A binder for this site on a pyridoxamine 5'-phosphate oxidase family protein from Streptosporangiales faced a problem of mixed chemistry. The target's strands displayed valines and leucines among threonines, arginines and acidic residues, so covering nonpolar surface also meant accommodating polar groups that would otherwise be in water.

Target sequence: MSPQSPASPVSRELSRDEGLRFLGNVSFGRIVFISRAMPALRLVSHAMDDDALLVGLPYDSAIASLLSQVTRVVYEADLMDAATRLGWSVVLTGRAGLVEDPRELMRARRSLRPLPGERIDVVMRIRPELVTGFDIRAAGAPG

Starting minibinder, 65 residues: MKDEFKKYIDKMGKLLSKYASKNPKIFLKMAVIHLKLLDIYDNGDYDIEKARKLFEEFEKVLKEA

Here is the predicted structure of the unmutated complex.
């Protein structure tokens, strides 16, 4: 009955544009930044706006420190099937800045979908400097 | 030296994305090292020995996973 199992899954590196498109297919991820020499990792909501990443964040002392200087962050999102281990993962690294323009803020708030219990006090725009990712598929699957 | 330094940045970024979903604690450690490497690059310090040392730290973190 069952056909022979396909060959081992195939891992394909994503281009920058592919990675950005994949990030647009999910609405949350993990942001890593350093605040007062202490690393932080937070689960946050995001949305893509053209080729930039918008993230929603609560305002607290760690975020205040992040906003007080030009700071790079690392952002990751993925969509992985736990049983098959197939799916994709994208890491975006870039400089973060506060969104202050009222029109940009309005667009961002309409696009962001807060996680349960998430407070979005500020919106950060992350301009991608490095985008890397992998798409893991069953052998013979179309690209 | 700038081009060689950037090869470390690119290689580390690819490994970061390959292992990012495995363990949040490991991802945090790897991302911090990646940020340190980028900071050195931003300062115009294209010292290959610094890049190699950070890459070794990165690989040690991977082995802990």
């Amino acid at each position: 009955m069952s056909p022979q199992s396909p060959a081992s899954p195939v891992s394909r590196e994503l281009s920058r544009d592919e990675g950005l498109r994949f990030l647009g297919n999910v609405s949350f991820g993990r942001i890593v930044f350093i605040s007062r020499a202490m690393p932080a990792l937070r689960l946050v909501s995001h949305a893509m706006d053209d080729d930039a990443l918008l993230v929603g964040l609560p305002y607290d002392s760690a975020i205040a420190s992040l906003l007080s200087q030009v700071t790079r962050v690392v952002y990751e999102a993925d969509l992985m099937d736990a049983a098959t281990r197939l799916g994709w993962s994208v890491v975006l690294t870039g400089r973060a800045g506060l969104v202050e323009d009222p029109r940009e803020l309005m667009r961002a708030r309409r696009s962001l979908r807060p996680l349960p219990g998430e407070r979005i006090d500020v919106v950060m725009r992350i301009r991608p400097e490095l985008v890397t990712g992998f798409d893991i598929r069953a052998a013979g699957a179309p690209g | 030296m700038k081009d060689e330094f950037k090869k470390y940045i690119d290689k580390m970024g690819k490994l970061l994305s390959k292992y990012a979903s495995k363990n949040p604690k490991i991802f945090l450690k790897m991302a911090v090292i990646h940020l340190k490497l980028l900071d050195i690059y931003d300062n115009g310090d294209y010292d290959i020995e610094k890049a190699r040392k950070l890459f070794e730290e990165f690989e040690k973190v991977l082995k802990e996973a």

All structures and outcomes here were computed rather than measured, and real binding may differ.

The binder lay across the strands with two helices. Helix 1 ran past the target's Val91, Thr132 and Phe134. Helix 2 set nonpolar side chains against the target's Val32, Leu41 and Val74, and an aspartate against its Arg72 and Arg95. Each mutant was made from the running best, initially this design, and compared with it.

K14A in helix 1 with D39V in helix 2 was predicted to weaken binding. The binder's Lys14 had formed a salt bridge with target Glu13, whereas alanine found no steady partner. Valine, replacing an aspartate at the fringe of target Arg72, leaned on target Ile34. The binder shifted, and its Gly13 lost a backbone hydrogen bond to target Thr132.

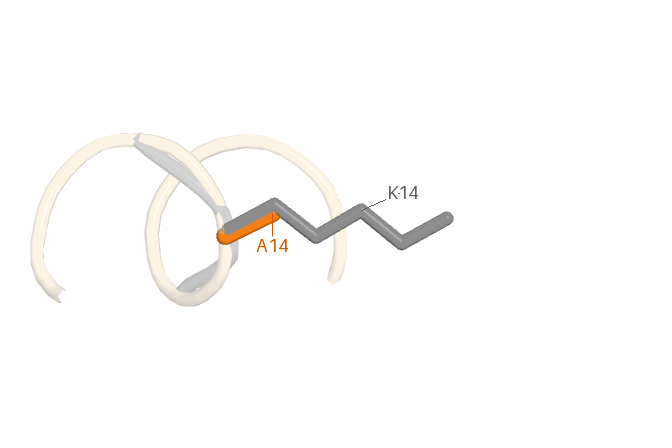
K14A, with the old binder laid onto the new pose, the old side chain gray and the new one orange; target residues, blue in close-ups, are too distant to be drawn here. Dashes in these pictures mark polar contacts in a single prediction; the text goes by what most predictions agree on, which may be fewer bonds.

S17L in helix 1 with L28W in helix 2 scored far below the running best. The binder's Ser17 had hydrogen-bonded to the target's Ser89 and Thr132, while its Leu28 rested on the target's Val32, Pro39 and Leu41. The mutant could not be placed reliably, so crowding by the larger side chains was only a possible explanation.

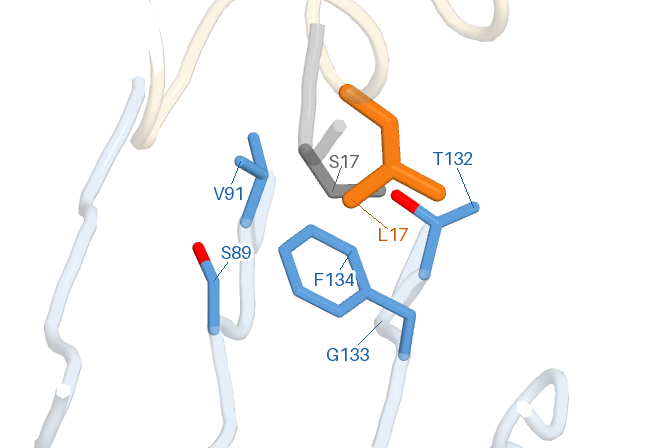
S17L, with target Ser89, Val91, Thr132 and Phe134.

F27I and L35I, both in helix 2, were computed to be unfavorable together. The binder's Phe27 had spread over the target's Val32, Leu41, Val74 and Glu76, but isoleucine only grazed the surface. Its Leu35 had covered target Ile34 and Arg72 through Val74, of which isoleucine kept just Val74. Both positions stayed hydrophobic, suggesting that reach and shape mattered.

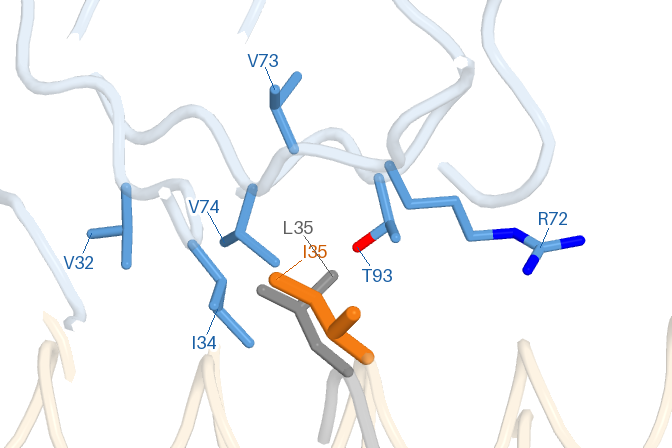
L35I, with target Ile34, Arg72, Val73 and Val74.

A20Y in helix 1, paired with L35E, was predicted to weaken binding greatly. The binder's Ala20 had sat against target Glu76. Now the binder adopted a different pose, with the tyrosine near target Leu98 and Leu105 and the glutamate bridging to target Arg36. The original site probably accommodated the added bulk, the charge, or both poorly.

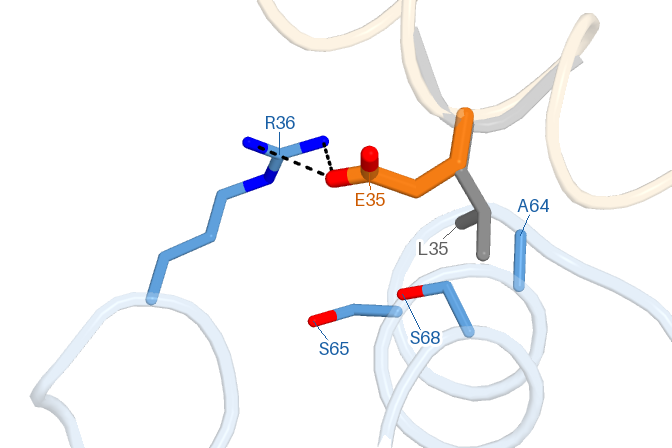
L35E, with the old binder laid onto the new pose, beside target Arg36, Ala64 and Ser68.

The mutant carrying F27V and D39E scored far below the running best. Valine left the patch that the phenylalanine had covered and met target Val91, while the glutamate lay against target Ile34. As the binder slid, helix 1 lost a backbone hydrogen bond to target Thr132 and its salt bridge to target Glu13. The aromatic ring may have helped to keep the helices in register.

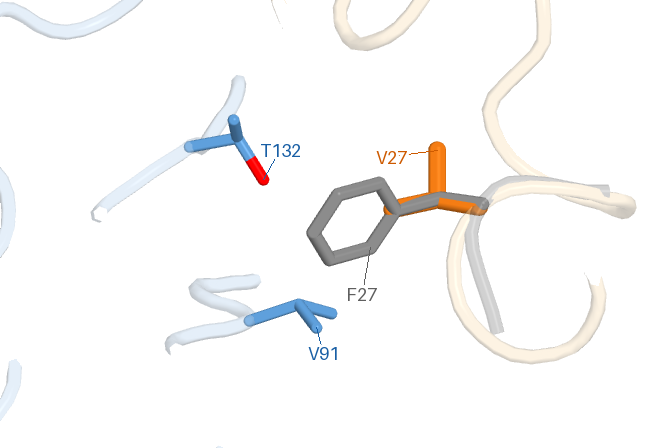
F27V, with the old binder laid onto the new pose, beside target Val91 and Thr132.

Combining A20I with L35Y was computed to be highly unfavorable. No dependable pose emerged to show what became of the alanine's contact with target Glu76 or the leucine's packing around target Val74. Both replacements added volume at points already touching the target, and either could have disturbed the fit.

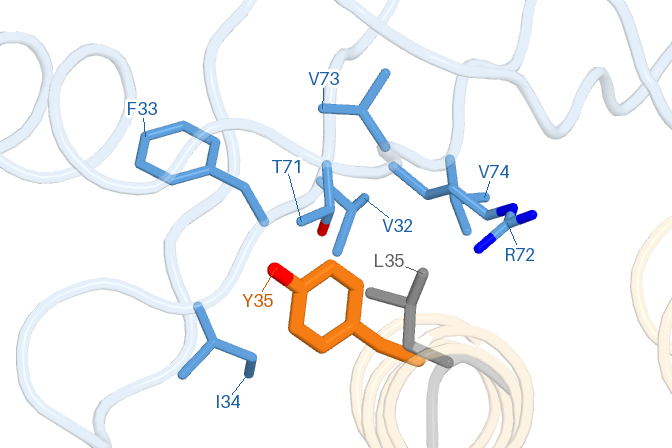
L35Y, with target Val32, Ile34, Arg72 and Val74.

K18E alone, in helix 1, was predicted to weaken binding sharply. The binder's Lys18 had lain against target Phe134; glutamate held no lasting contact, and the pose changed. Lysine's long, positively charged side chain generally suits an aromatic face better than a carboxylate does, which may have contributed.

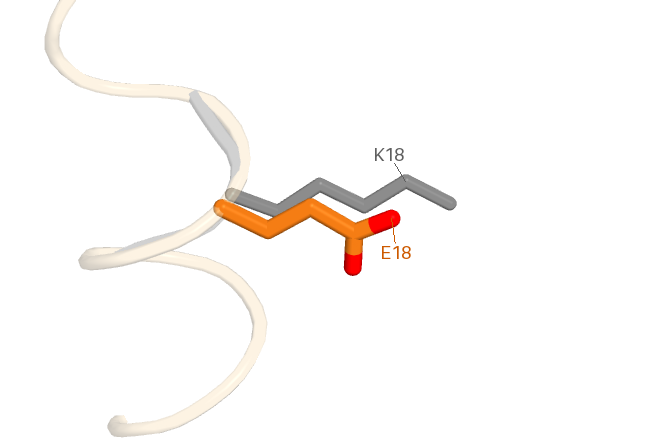
K18E, with the old binder laid onto the new pose and no target residue near enough to draw.

S21V in helix 1 with L38A in helix 2 scored below the running best. Valine settled against the target's Asp78 and Met80, which serine had only brushed. Alanine kept the leucine's contacts with target Arg72 but no longer reached target Thr93, which the binder's His34 engaged instead. The binder's Phe27 also left target Val74, and the new packing apparently did not repay the losses.

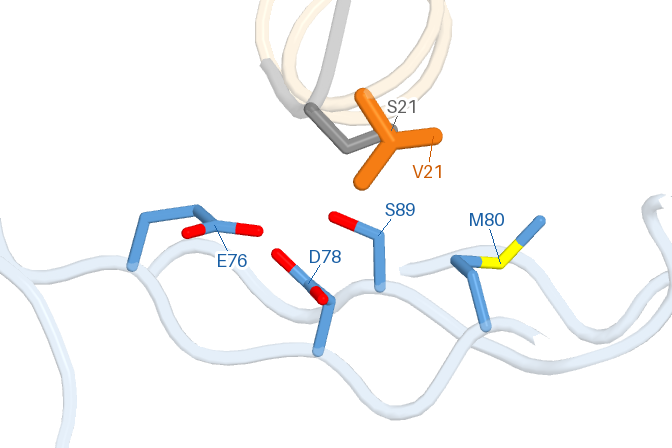
S21V, with target Glu76, Asp78, Met80 and Ser89.

P24V and D42Q, at opposite ends of helix 2, were computed to be strongly unfavorable as a pair. Valine made firmer contact with target Leu41 than proline had. The binder's Asp42, however, had formed salt bridges with the target's Arg72 and Arg95, and neutral glutamine merely rested against the former. Lost charge pairing was a plausible cause, though it was not isolated.

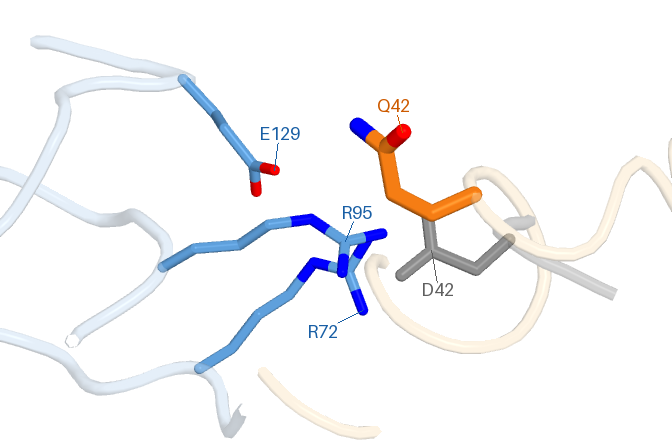
D42Q, with target Arg72, Arg95 and Glu129.

The single replacement A20H was predicted to weaken binding. Histidine gave up the alanine's packing on target Glu76 for glancing contacts with the target's Met80, Ser89 and Ile136, and the binder's Phe27 lost target Val74. Together with the tyrosine and isoleucine mutants, this suggested that position 20 had little room.

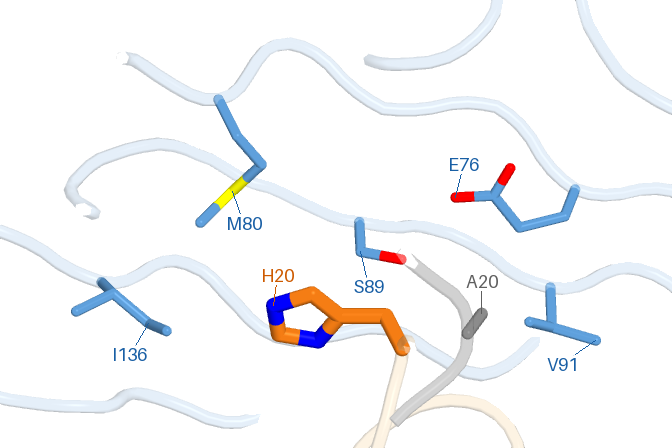
A20H, with target Glu76, Met80, Ser89 and Ile136.

S17F with D42E scored far below the running best, and the model could not settle on a placement. Glutamate preserved the charge that had paired with the target's arginines, although on a longer arm. Phenylalanine, like leucine earlier, put bulk where a small hydroxyl had bonded to target Thr132. That made it the likelier culprit, but only by inference.

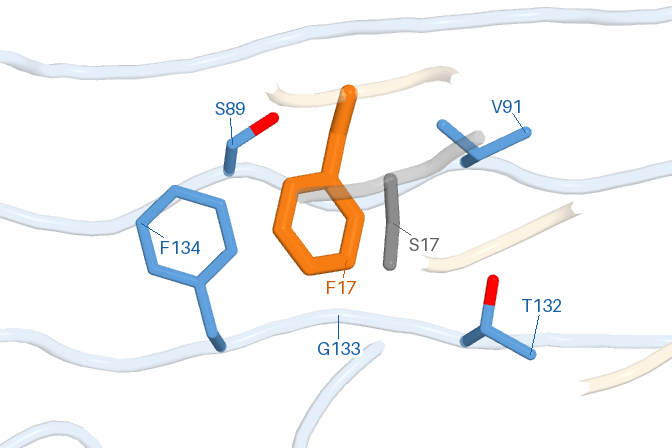
S17F, with target Ser89, Val91, Thr132 and Phe134.

A31E and L38F, both in helix 2, were together predicted to weaken binding severely. The binder's Ala31 had nestled against the target's Val32 and Val74, and its Leu38 against the target's Arg72 and Thr93. The new contacts could not be established. Burying a carboxylate between valines would be costly, and the larger ring might also have fitted poorly.

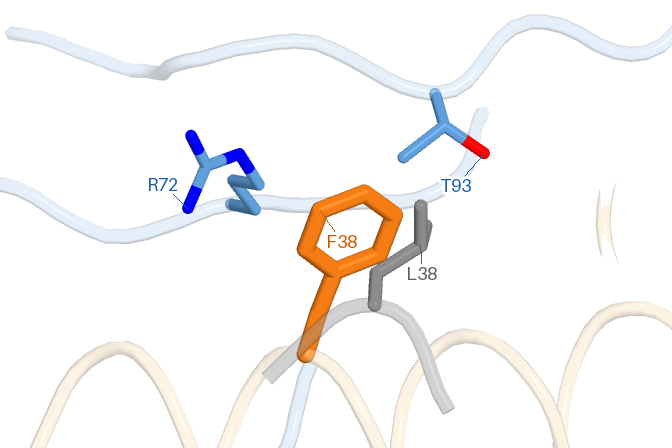
L38F, with target Arg72 and Thr93.

P24S with L28K, early in helix 2, was predicted to strengthen binding. Proline had scarcely reached target Leu41, whereas serine hydrogen-bonded to target Arg30. Lysine retained the leucine's packing on the target's Pro39 and Leu41 and traded target Val32 for Ala40; its methylene groups can cover nonpolar surface while its charged tip stays in water. Elsewhere, the binder's Asp39 gained a salt bridge to target Arg72, although its Phe27 lost target Val74. Neither replacement could be credited alone, and both were carried forward in the new running best.

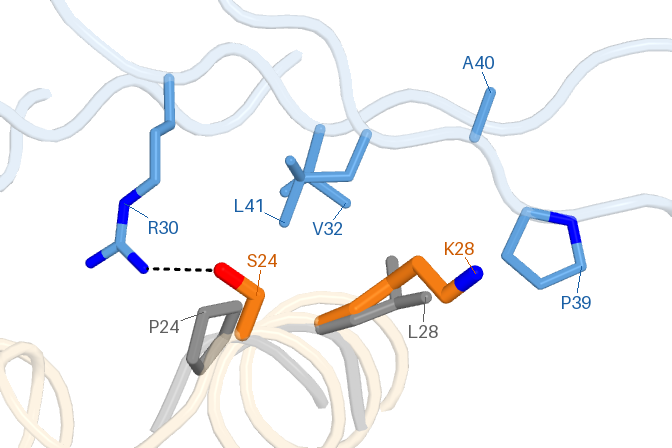
L28K and P24S, with target Arg30, Pro39, Ala40 and Leu41.

L35F scored below this new running best. Phenylalanine touched the same target residues as leucine, Ile34 and Arg72 through Val74, and the binder's Leu16 and Phe27 even gained packing on target Val74. The contacts did not explain the decline.

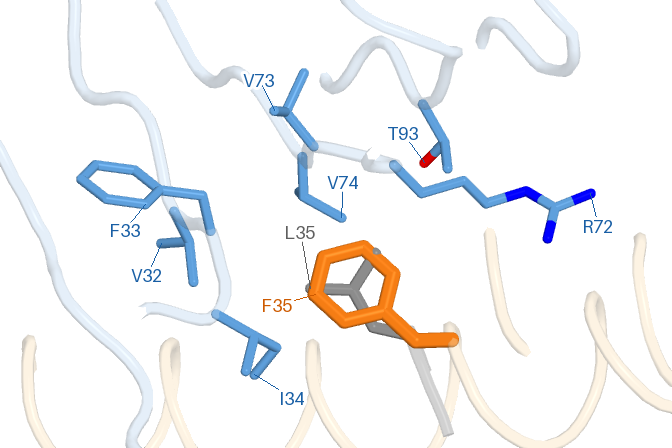
L35F, with target Ile34, Arg72, Val73 and Val74.

D39W was computed to be unfavorable. It removed the binder's recently acquired salt bridge to target Arg72, and tryptophan found no stable contact in return. Made alone, this replacement suggested that a complementary charge was more useful here than a large aromatic surface.

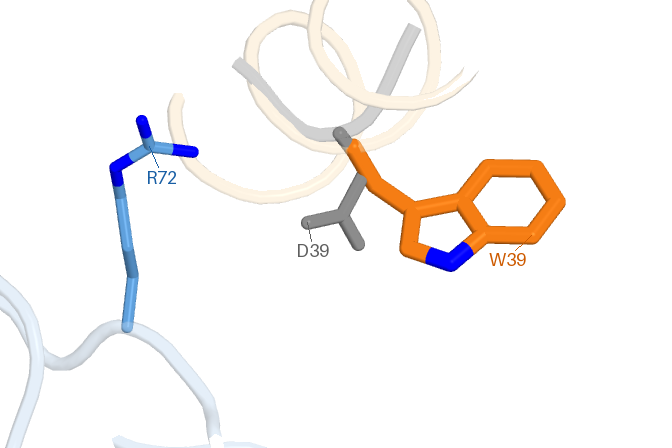
D39W, with target Arg72.

H34E, in the middle of helix 2, scored above the running best. Histidine had only skimmed the target's Thr93 and Leu130, while glutamate formed a hydrogen bond with that threonine. A flexible carboxylate is a good acceptor for a hydroxyl, which may explain the gain. Packing also appeared between binder Ile9 and target Leu130, binder Ser21 and target Asp78, and binder Phe27 and target Leu41. H34E was kept in the running best.

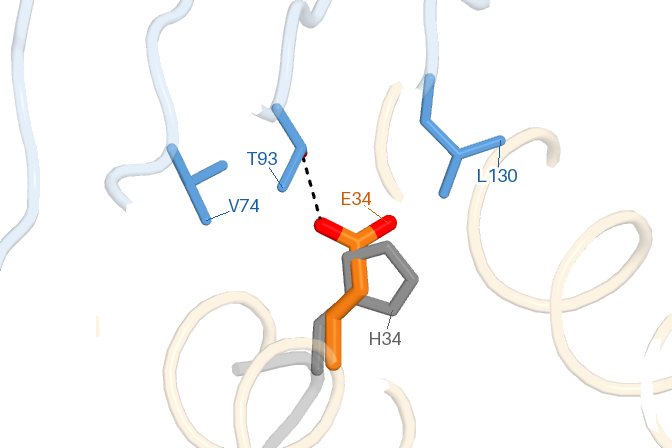
H34E, with target Val74, Thr93 and Leu130.

G13H in helix 1 with V32T in helix 2 scored about level with the running best. Glycine had offered a backbone hydrogen bond to target Thr132; histidine bonded to the target's Thr93, Thr132 and Val91 backbone and lay against its Leu130. Threonine kept the valine's contact with target Pro39. However, the binder's Ile9 and Leu38 lost target Leu130, and its Asp39 lost the bridge to target Arg72. Gains and losses may have cancelled, and neither replacement was kept.

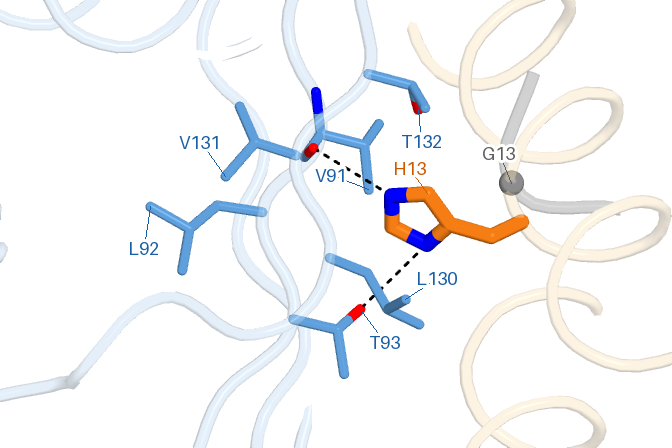
G13H, with target Val91, Thr93, Leu130 and Thr132.

K18E, now paired with S21T, was predicted to weaken binding. This time glutamate stayed on target Phe134, and threonine met target Asp78 as serine had, though the binder's Phe27 slipped off target Leu41. These small changes explained little, but both mutants containing K18E were consistent with a preference for lysine over glutamate there.

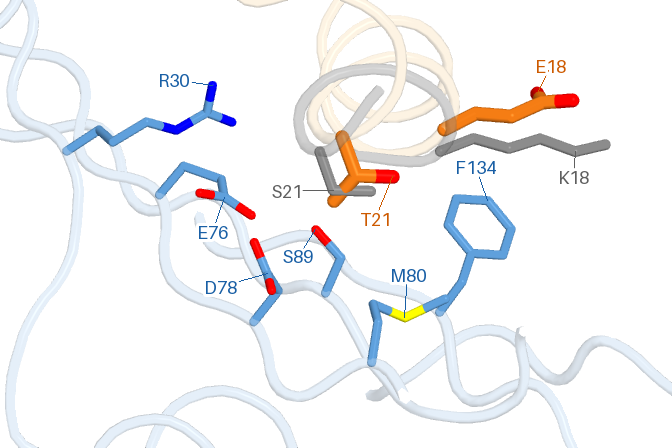
S21T and K18E, with target Glu76, Asp78, Met80 and Phe134.

K22V in helix 1 with S24R in helix 2 was computed to be unfavorable. Valine lost the lysine's marginal contact with target Arg85. Arginine formed salt bridges with the target's Glu76 and Asp78, but it replaced the serine's hydrogen bond to target Arg30 with a close approach of like charges. The binder's Ala20 and Phe27 also lost contact with that target arginine, so disruption there may have outweighed the new bridges.

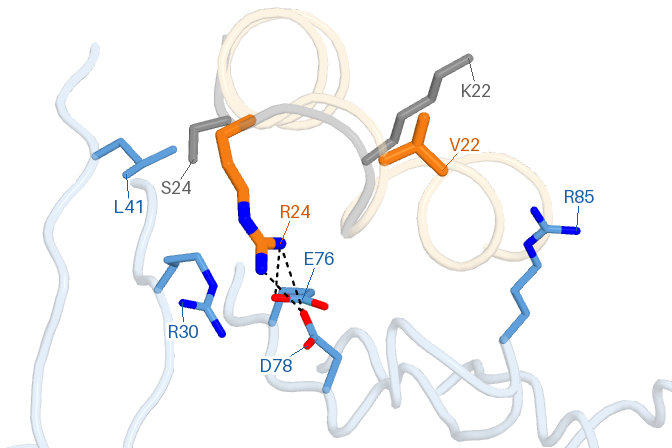
S24R and K22V, with target Arg30, Glu76, Asp78 and Arg85.

The best design overall carried P24S, L28K and H34E. It scored far above the starting design, and its interface was predicted with confidence.

Final sequence: MKDEFKKYIDKMGKLLSKYASKNSKIFKKMAVIELKLLDIYDNGDYDIEKARKLFEEFEKVLKEA

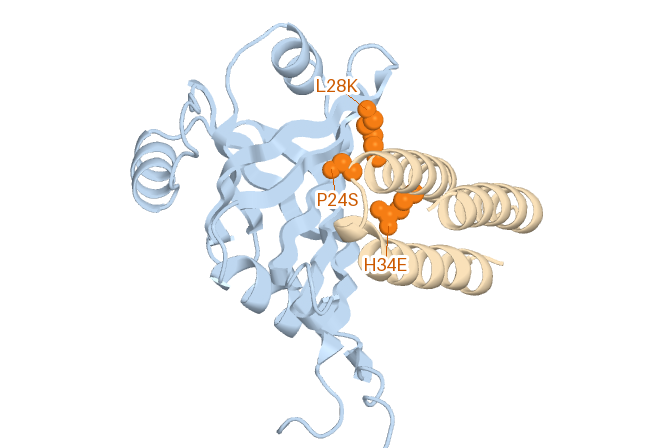
The whole final complex, with the target pale blue, the binder pale orange and the side chains changed by P24S, L28K and H34E as orange spheres.

The predictions favored a closely fitted nonpolar center on helix 2. The binder's aromatic Phe27, small Ala31 and Leu35 together covered the patch around the target's Val32 and Val74, with binder Leu38 extending the contact to target Arg72 and Leu130. On helix 1, they favored small side chains at Ser17 and Ala20, and lysines at 14 and 18 facing the target's Glu13 and Phe134. Single replacements supported the preferences at binder positions 18, 20, 34, 35 and 39; the others rested on paired changes and were less certain.

Around that center, the favored binder matched the target's polar groups: Ser24 for target Arg30, Glu34 for target Thr93, Asp39 for target Arg72, and Asp42 for target Arg72 and Arg95, while its Lys28 lay along target Pro39 and Leu41. The predictions argued against bulk at binder positions 17 and 20, a smaller side chain at 27, acids at 18 and 31, exchanging the leucine at 35, arginine at 24, and removing the carboxylates that faced the target's arginines.